# Shaping a minibinder against a Parabacteroides LuxR-type protein

A tryptophan sits amid a patch of aromatic and aliphatic side chains on our target, an HTH luxR-type domain-containing protein from Parabacteroides. Helices supply most of this patch, and charged residues and a loop border it.

Target sequence: MDNILKNKLRERVLWFWGFFGSKRDKVAYISTEEWPYIERWTNYIFDDFLVRLSKHYPNLSHNDLRICCLIKLKVDRLHIASLMGISPSSVSTCKFRIKKKIDAGNVNKILNHMSLESYLLTF

The binder has 69 residues and lays two helices across the site.

Starting sequence: LKEIERATEEFIEWVEEVIRGLRRQLASGSGDPAIIREQLRIALDLRRFFRSYLRKIRRLRREEERRRQ

Folding the sequences together gives this model.
Amino acid sequence: MDNILKNKLRERVLWFWGFFGSKRDKVAYISTEEWPYIERWTNYIFDDFLVRLSKHYPNLSHNDLRICCLIKLKVDRLHIASLMGISPSSVSTCKFRIKKKIDAGNVNKILNHMSLESYLLTF
Amino acid sequence: LKEIERATEEFIEWVEEVIRGLRRQLASGSGDPAIIREQLRIALDLRRFFRSYLRKIRRLRREEERRRQ
């Protein structure tokens, strides 16, 4: 019962962000007041994803976690930039730092063998 | 921007149906009320986020239209 609604929410949210990513229009950034809501429903839909990620990698900053949230939602890099209110080059820099922080916390340096996006989608 | 606005409106309408369904379940006493209340809180969070975001999308659309005129 609980998994049925959770699965429907997950599918509909991912469908929305997939449609969002198909458009090249500039979009509004997510405000500080809006972030707690998106974080809460992301955690519900993805089994406490941000809570688990922050516990496993305590050196991830708030902005790191927000970028990871958008990656988990399958938002493309250019729209991540718009939603975060930063440049696309800054997104690339932030993703590089996130990869280094995750690799520092892993014995096997898992991100040498898979992308950050693939890792987060399975986390 | 018009397509993103419409998609956001349709998503909110879908969330409204989810909220109504959850409220009916609570009123009828069906299911575990603690689980349903958690689900309702999440649906209300979705609605609040997307309503706030829709206002910003509408503002950007109006600015874009004014700039063209």
């Amino acid at each position: 019962m609980d998994n049925i609604l959770k699965n429907k929410l997950r599918e509909r949210v991912l469908w929305f962000w997939g449609f969002f990513g198909s458009k090249r229009d500039k979009v509004a950034y997510i405000s500080t007041e809006e972030w707690p809501y998106i974080e809460r429903w992301t955690n519900y839909i993805f089994d406490d994803f941000l809570v688990r990620l922050s516990k496993h990698y305590p050196n991830l900053s708030h902005n790191d976690l927000r970028i990871c949230c958008l990656i988990k939602l399958k938002v493309d890099r250019l729209h991540i930039a718009s939603l975060m209110g930063i440049s696309p080059s800054s997104v690339s820099t932030c993703k590089f730092r996130i990869k280094k922080k995750i690799d520092a916390g892993n014995v096997n340096k898992i991100l040498n063998h898979m992308s950050l996006e693939s890792y987060l989608l399975t986390f | 921007l018009k397509e993103i606005e419409r998609a956001t409106e349709e998503f909110i309408e879908w969330v409204e149906e989810v909220i109504r369904g959850l409220r009916r379940q609570l009123a009828s006493g069906s299911g575990d009320p603690a689980i349903i209340r958690e689900q309702l809180r999440i649906a209300l969070d979705l609605r609040r986020f997307f309503r706030s975001y829709l206002r910003k999308i509408r503002r950007l659309r109006r600015e874009e239209e004014r700039r063209r005129q």

All structures and outcomes here are computed, with no measured affinity behind them.

The tryptophan is target W41, which meets I42, L46 and F50 of the binder's second helix. The first helix runs along the target from L5 to K23. Each variant is made from, and compared with, the best design so far, called the parent. Mutations always refer to the binder.

1. L1N/F49L changes the binder's first residue, which lies against target D25 and makes a backbone hydrogen bond to it, and a second-helix phenylalanine that touches target I30, E34 and I38. Predicted affinity falls sharply, and the starting design stays. The variant has no reliable modelled pose. Leucine may fill the ring's space poorly, but its effect cannot be separated from that of L1N.

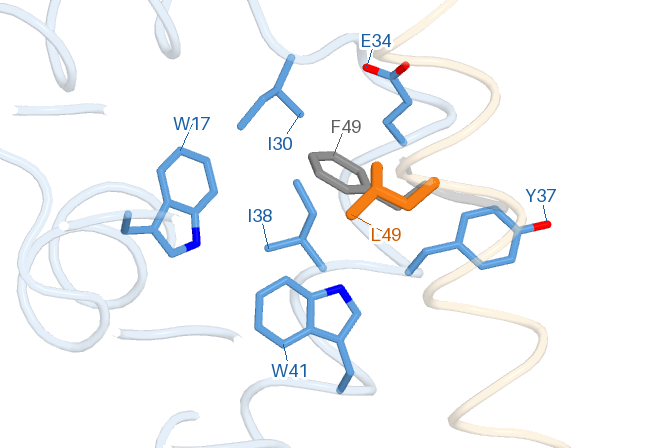
F49L beside target I30, E34 and I38, with the old side chain gray, the new one orange and target residues blue. Dashes in these pictures mark polar contacts in a single prediction; the text goes by what most predictions agree on, which may be fewer bonds.

2. W14K/D45W replaces a first-helix tryptophan resting on target K8, L9 and R12, and a second-helix aspartate that touches target Y37 and forms a salt bridge with R40. The pair is predicted to be severely damaging and is dropped. No dependable pose emerges to explain why. Plausibly, lysine is repelled by its positive neighbors, while the new tryptophan trades a charge pair for awkward bulk.

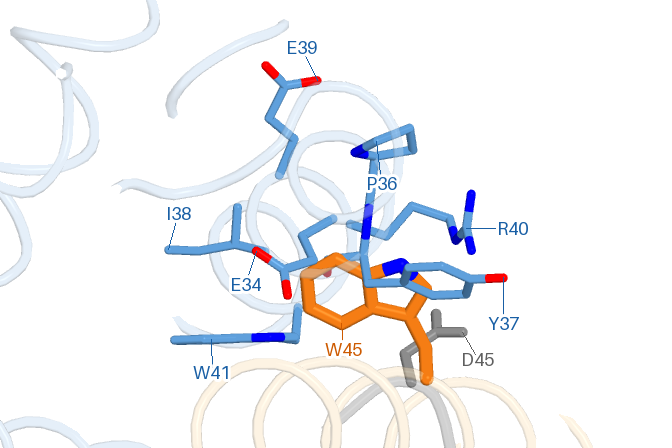
D45W, laid onto the parent's pose, near target Y37, R40 and W41.

3. I57L alters a second-helix residue that only grazes V27 and A28 in the target's loop. Predicted binding is improved, and this variant becomes the parent. Leucine makes just marginal contact with target A28, and binder L60 loses its contact with that residue, so the contacts do not explain the gain. Leucine's greater preference for helices may contribute.

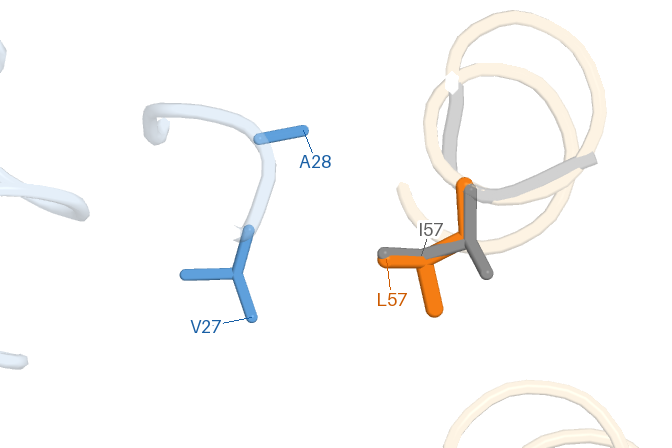
I57L next to target V27 and A28.

4. Y53W enlarges a second-helix tyrosine that sits against target F20, A28 and L83 and hydrogen-bonds to the A28 backbone. Predicted affinity falls, so the parent stays. Tryptophan keeps those neighbors and adds target V27, but the hydrogen bond goes, and binder E3 parts from target F19. The larger ring may be hard to accommodate beside the loop.

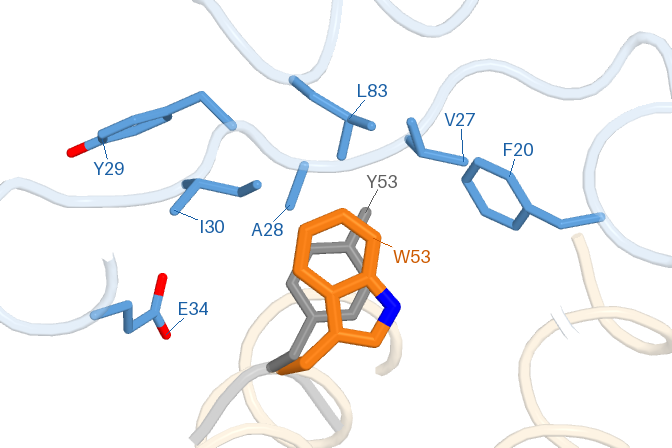
Y53W among target F20, V27, A28 and L83.

5. D45F/Y53L removes both the aspartate paired with target R40 and the tyrosine bonded to target A28. Predicted binding is reduced, and the variant is set aside. F45 lies against target Y37 and R40 without a salt bridge, while L53 leaves the tyrosine's partners for target F16. Losing the charge pair is a plausible cost, although this variant does not isolate it.

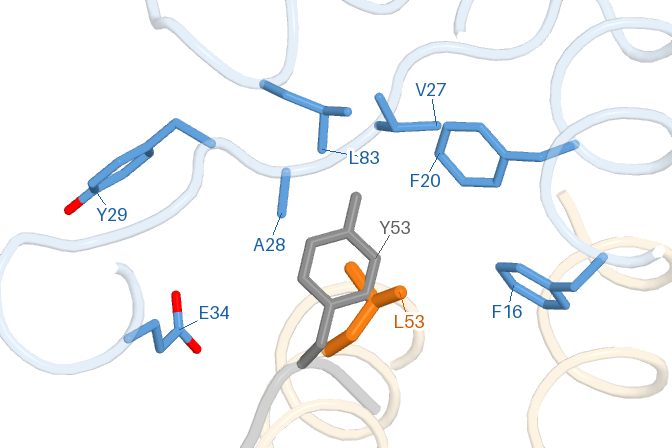
Y53L with target F16, F20, A28 and L83.

6. A7M/L60Y enlarges a first-helix alanine facing target F19 and a second-helix leucine touching target V27. The combination is predicted to be damaging and is not kept. Both old contacts survive, with methionine also reaching target W15 and F16, and tyrosine reaching target K26. Touching more residues need not mean fitting better, and either larger side chain could be crowding its surroundings.

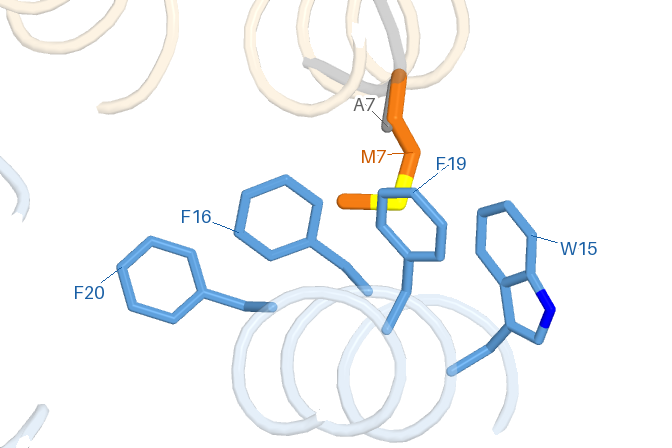
A7M near target W15, F16 and F19.

7. L1G/W14F removes the side chain from the residue whose backbone bonds to target D25, and shrinks the ring lying on target K8, L9 and R12. Predicted affinity rises, and both mutations join I57L in the parent. F14 keeps the tryptophan's partners, G1 only brushes target D25 and K26, and binder I4 gains contact with D25. A smaller ring appears sufficient, and a flexible terminus may help the helix settle, but neither mutation can take the credit alone.

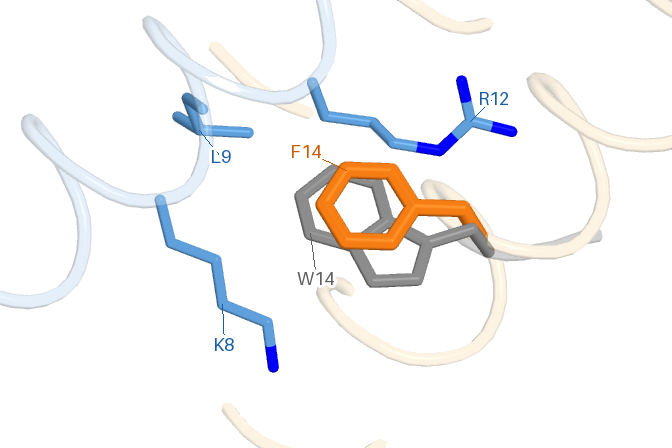
W14F against target K8, L9 and R12.

8. I42M puts a flexible, unbranched side chain in place of the second-helix isoleucine on target W41 and Y44. Predicted binding is essentially unchanged, and the parent keeps isoleucine. Methionine holds both aromatic partners and extends to target L9. Elsewhere, binder E38 gains contact with target Y44 while binder L22 loses target L5, so the changes may cancel.

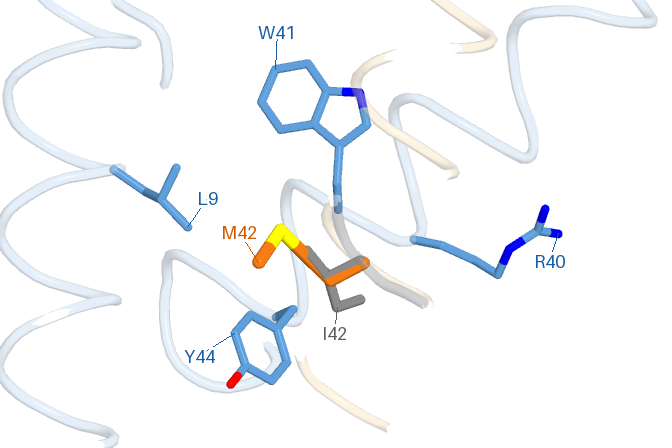
I42M beside target L9, W41 and Y44.

9. G1L/L46M restores leucine at the terminus, where glycine skims target D25 and K26, and changes the second-helix leucine nestled against target L9 and W41. The pair is predicted to be tolerated, with no gain to carry forward. L1 finds no lasting partner, and M46 touches the same residues as before. This suggests some freedom in the hydrophobic shape at position 46.

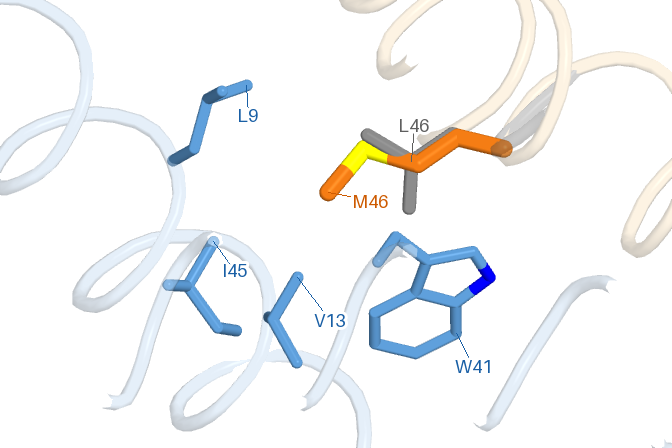
L46M with target L9, V13 and W41.

10. L46I changes that leucine alone, moving the branch point of the side chain that meets target L9 and W41. Predicted affinity holds about level, and the parent stays. Isoleucine preserves both contacts, supporting the idea that this part of the target accepts several nonpolar side chains of similar size.

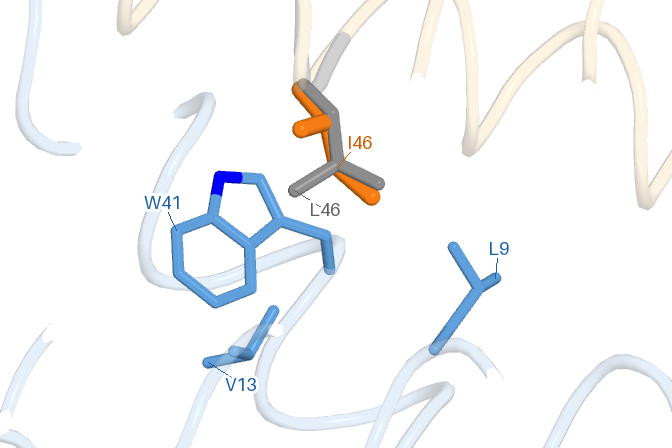
L46I with target L9, V13 and W41.

11. K56V replaces a second-helix lysine that leans on target A28, hydrogen-bonds to the Y29 backbone and forms a salt bridge with E34. The mutation is predicted to be damaging, so lysine remains. Valine still touches target A28 but can make neither polar interaction, and binder R48 loses its hydrogen bond to target Y37. Lysine's reach and charged tip probably matter because they engage the target's loop and neighboring helix together.

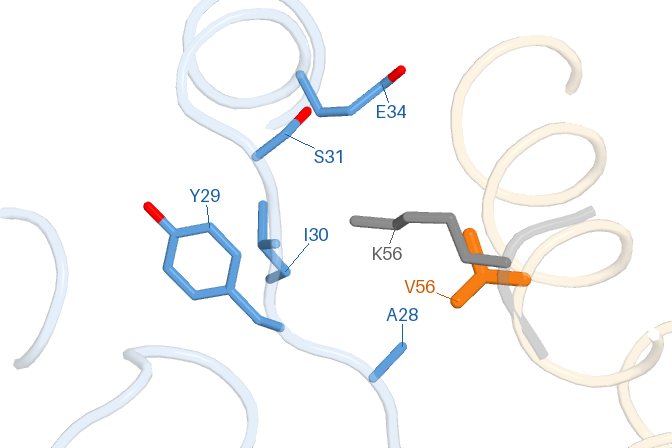
K56V near target A28, Y29 and E34.

12. E3K/F49Y reverses the charge of a first-helix glutamate paired with target K23 and adds a hydroxyl to the ring on target I30, E34 and I38. Predicted binding is reduced, and neither mutation is kept. K3 now places a positive charge near target K23, while Y49 exchanges target I30 for W17. Charge repulsion, a polar group in a largely nonpolar spot, or both could be responsible.

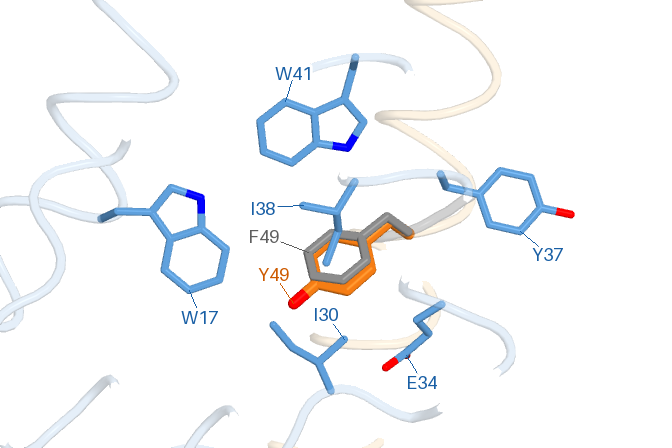
F49Y among target W17, I30, E34 and I38.

13. I4K/F14W changes a first-helix isoleucine that contacts target F20, K23 and D25, and returns tryptophan to the position over target K8, L9 and R12. Predicted binding is about the same, so the parent is retained. K4 keeps the old neighbors and adds a salt bridge to target D25, plus hydrogen bonds to target H79 and the loop backbone. W14 touches target L9 and R12 but not K8. The new polar bonds may only repay the cost of shedding water, or the two mutations may offset each other.

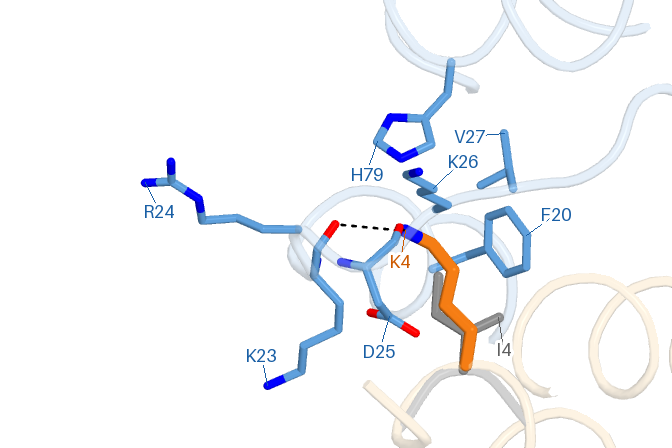
I4K beside target F20, K23, D25 and H79.

14. F49Y/K56F alters the phenylalanine on target I30, E34 and I38 together with the lysine that links target Y29 and E34. Predicted affinity falls steeply, and the variant is discarded. Its pose is too uncertain to read contacts from. Phenylalanine cannot replace lysine's polar bonds, and disturbing two neighbors of target E34 at once may compound the harm.

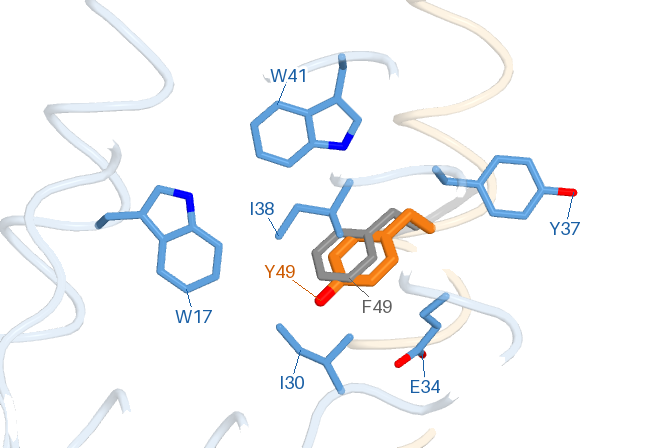
F49Y, laid onto the parent's pose, near target I30, E34 and I38.

15. I4A trims the isoleucine lying against target F20, K23 and D25 to a methyl group. Predicted binding is reduced, and isoleucine stays. Alanine retains target F20 and D25, including the backbone hydrogen bond to D25, but neither it nor binder E3 now rests against target K23. Position 4 seems to need enough length to cover this stretch, which isoleucine and lysine both offer.

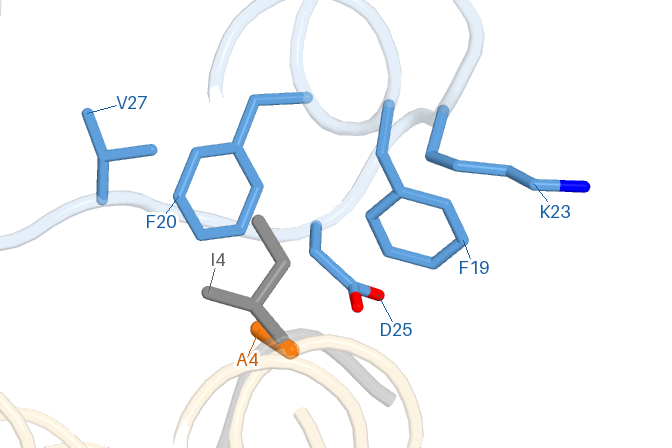
I4A with target F20, K23 and D25.

16. E38K/Y53L reverses the charge of a second-helix glutamate that scarcely reaches target Y44, and replaces the tyrosine that touches target A28 and L83 and bonds to the A28 backbone. The pair is predicted to be advantageous and enters the parent. K38 settles against target Y44, L53 turns to target F16, and binder I42 gains target R40. Y53L also appeared in variant 5, so the different outcome may come from its companion mutation or the changed parent. The tyrosine's hydrogen bond is evidently dispensable here, though neither mutation's own contribution is isolated.

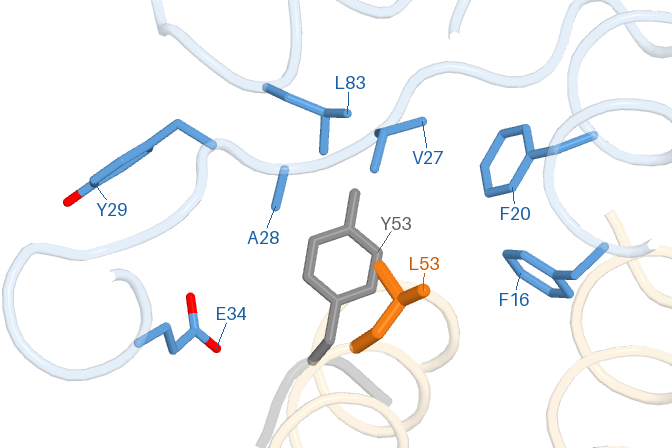
Y53L with target F16, F20, A28 and L83.

17. A7M, this time alone, lengthens the alanine facing target F19. Predicted affinity falls, and the parent keeps alanine. Methionine touches target W15 as well as F19, so lost contacts are not the explanation. Together with variant 6, this suggests that a small side chain lets the first helix sit comfortably against the target's rings.

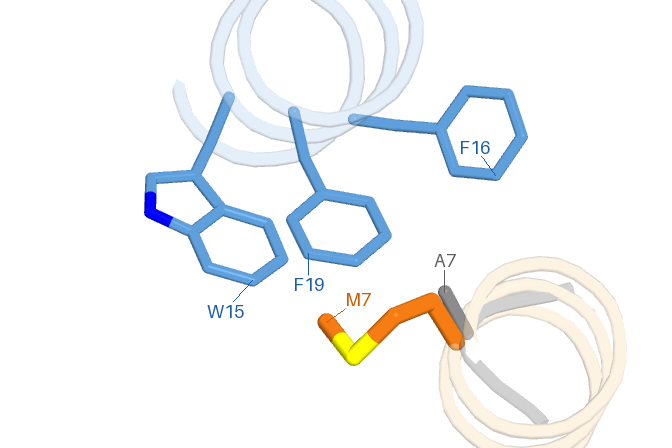
A7M near target W15, F16 and F19.

The best design overall is variant 16, which carries L1G/W14F/E38K/Y53L/I57L. Its predicted binding is greatly improved over the start, and its interface is modelled with confidence.

Final sequence: GKEIERATEEFIEFVEEVIRGLRRQLASGSGDPAIIRKQLRIALDLRRFFRSLLRKLRRLRREEERRRQ

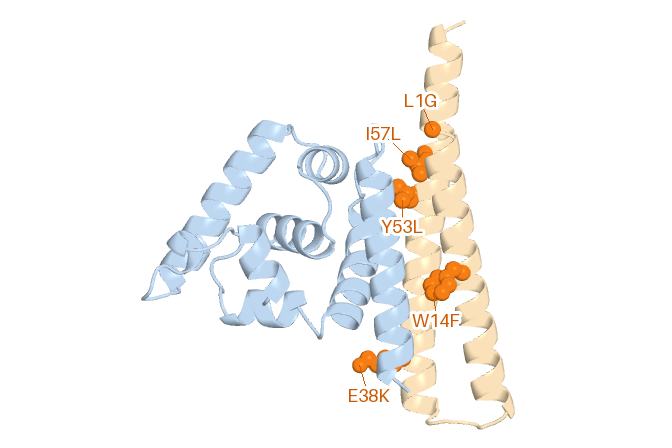
The final complex, with the target pale blue, the binder pale orange and side chains that differ from the start as orange spheres.

## What this target wants from a binder

The predictions favor a hydrophobic center, with binder I42, L46, F49 and F50 gathered around target W41. Medium-sized nonpolar side chains suit positions 42 and 46. Phenylalanine is the safest choice at 49, although its replacements were only tested alongside other mutations. Nearby, the favored design has leucine at 53 against target F16, leucine at 57, and lysine at 38 against target Y44.

On the first helix, the predictions favor a side chain longer than alanine at 4, a small one at 7, and an aromatic ring at 14. Position 1 appears to accept glycine or leucine. Binder F11, V18 and L22 extend the nonpolar face, but were never varied.

Around the edge, the clearest predicted preference is for lysine at 56, reaching target Y29 and E34. Acidic residues at 3 and 45, opposite target K23 and R40, also look worth keeping, on the weaker evidence of paired mutations. The predictions argue against breaking these charge pairs, and against methionine at 7 or tryptophan at 53, even though those larger side chains touch more of the target.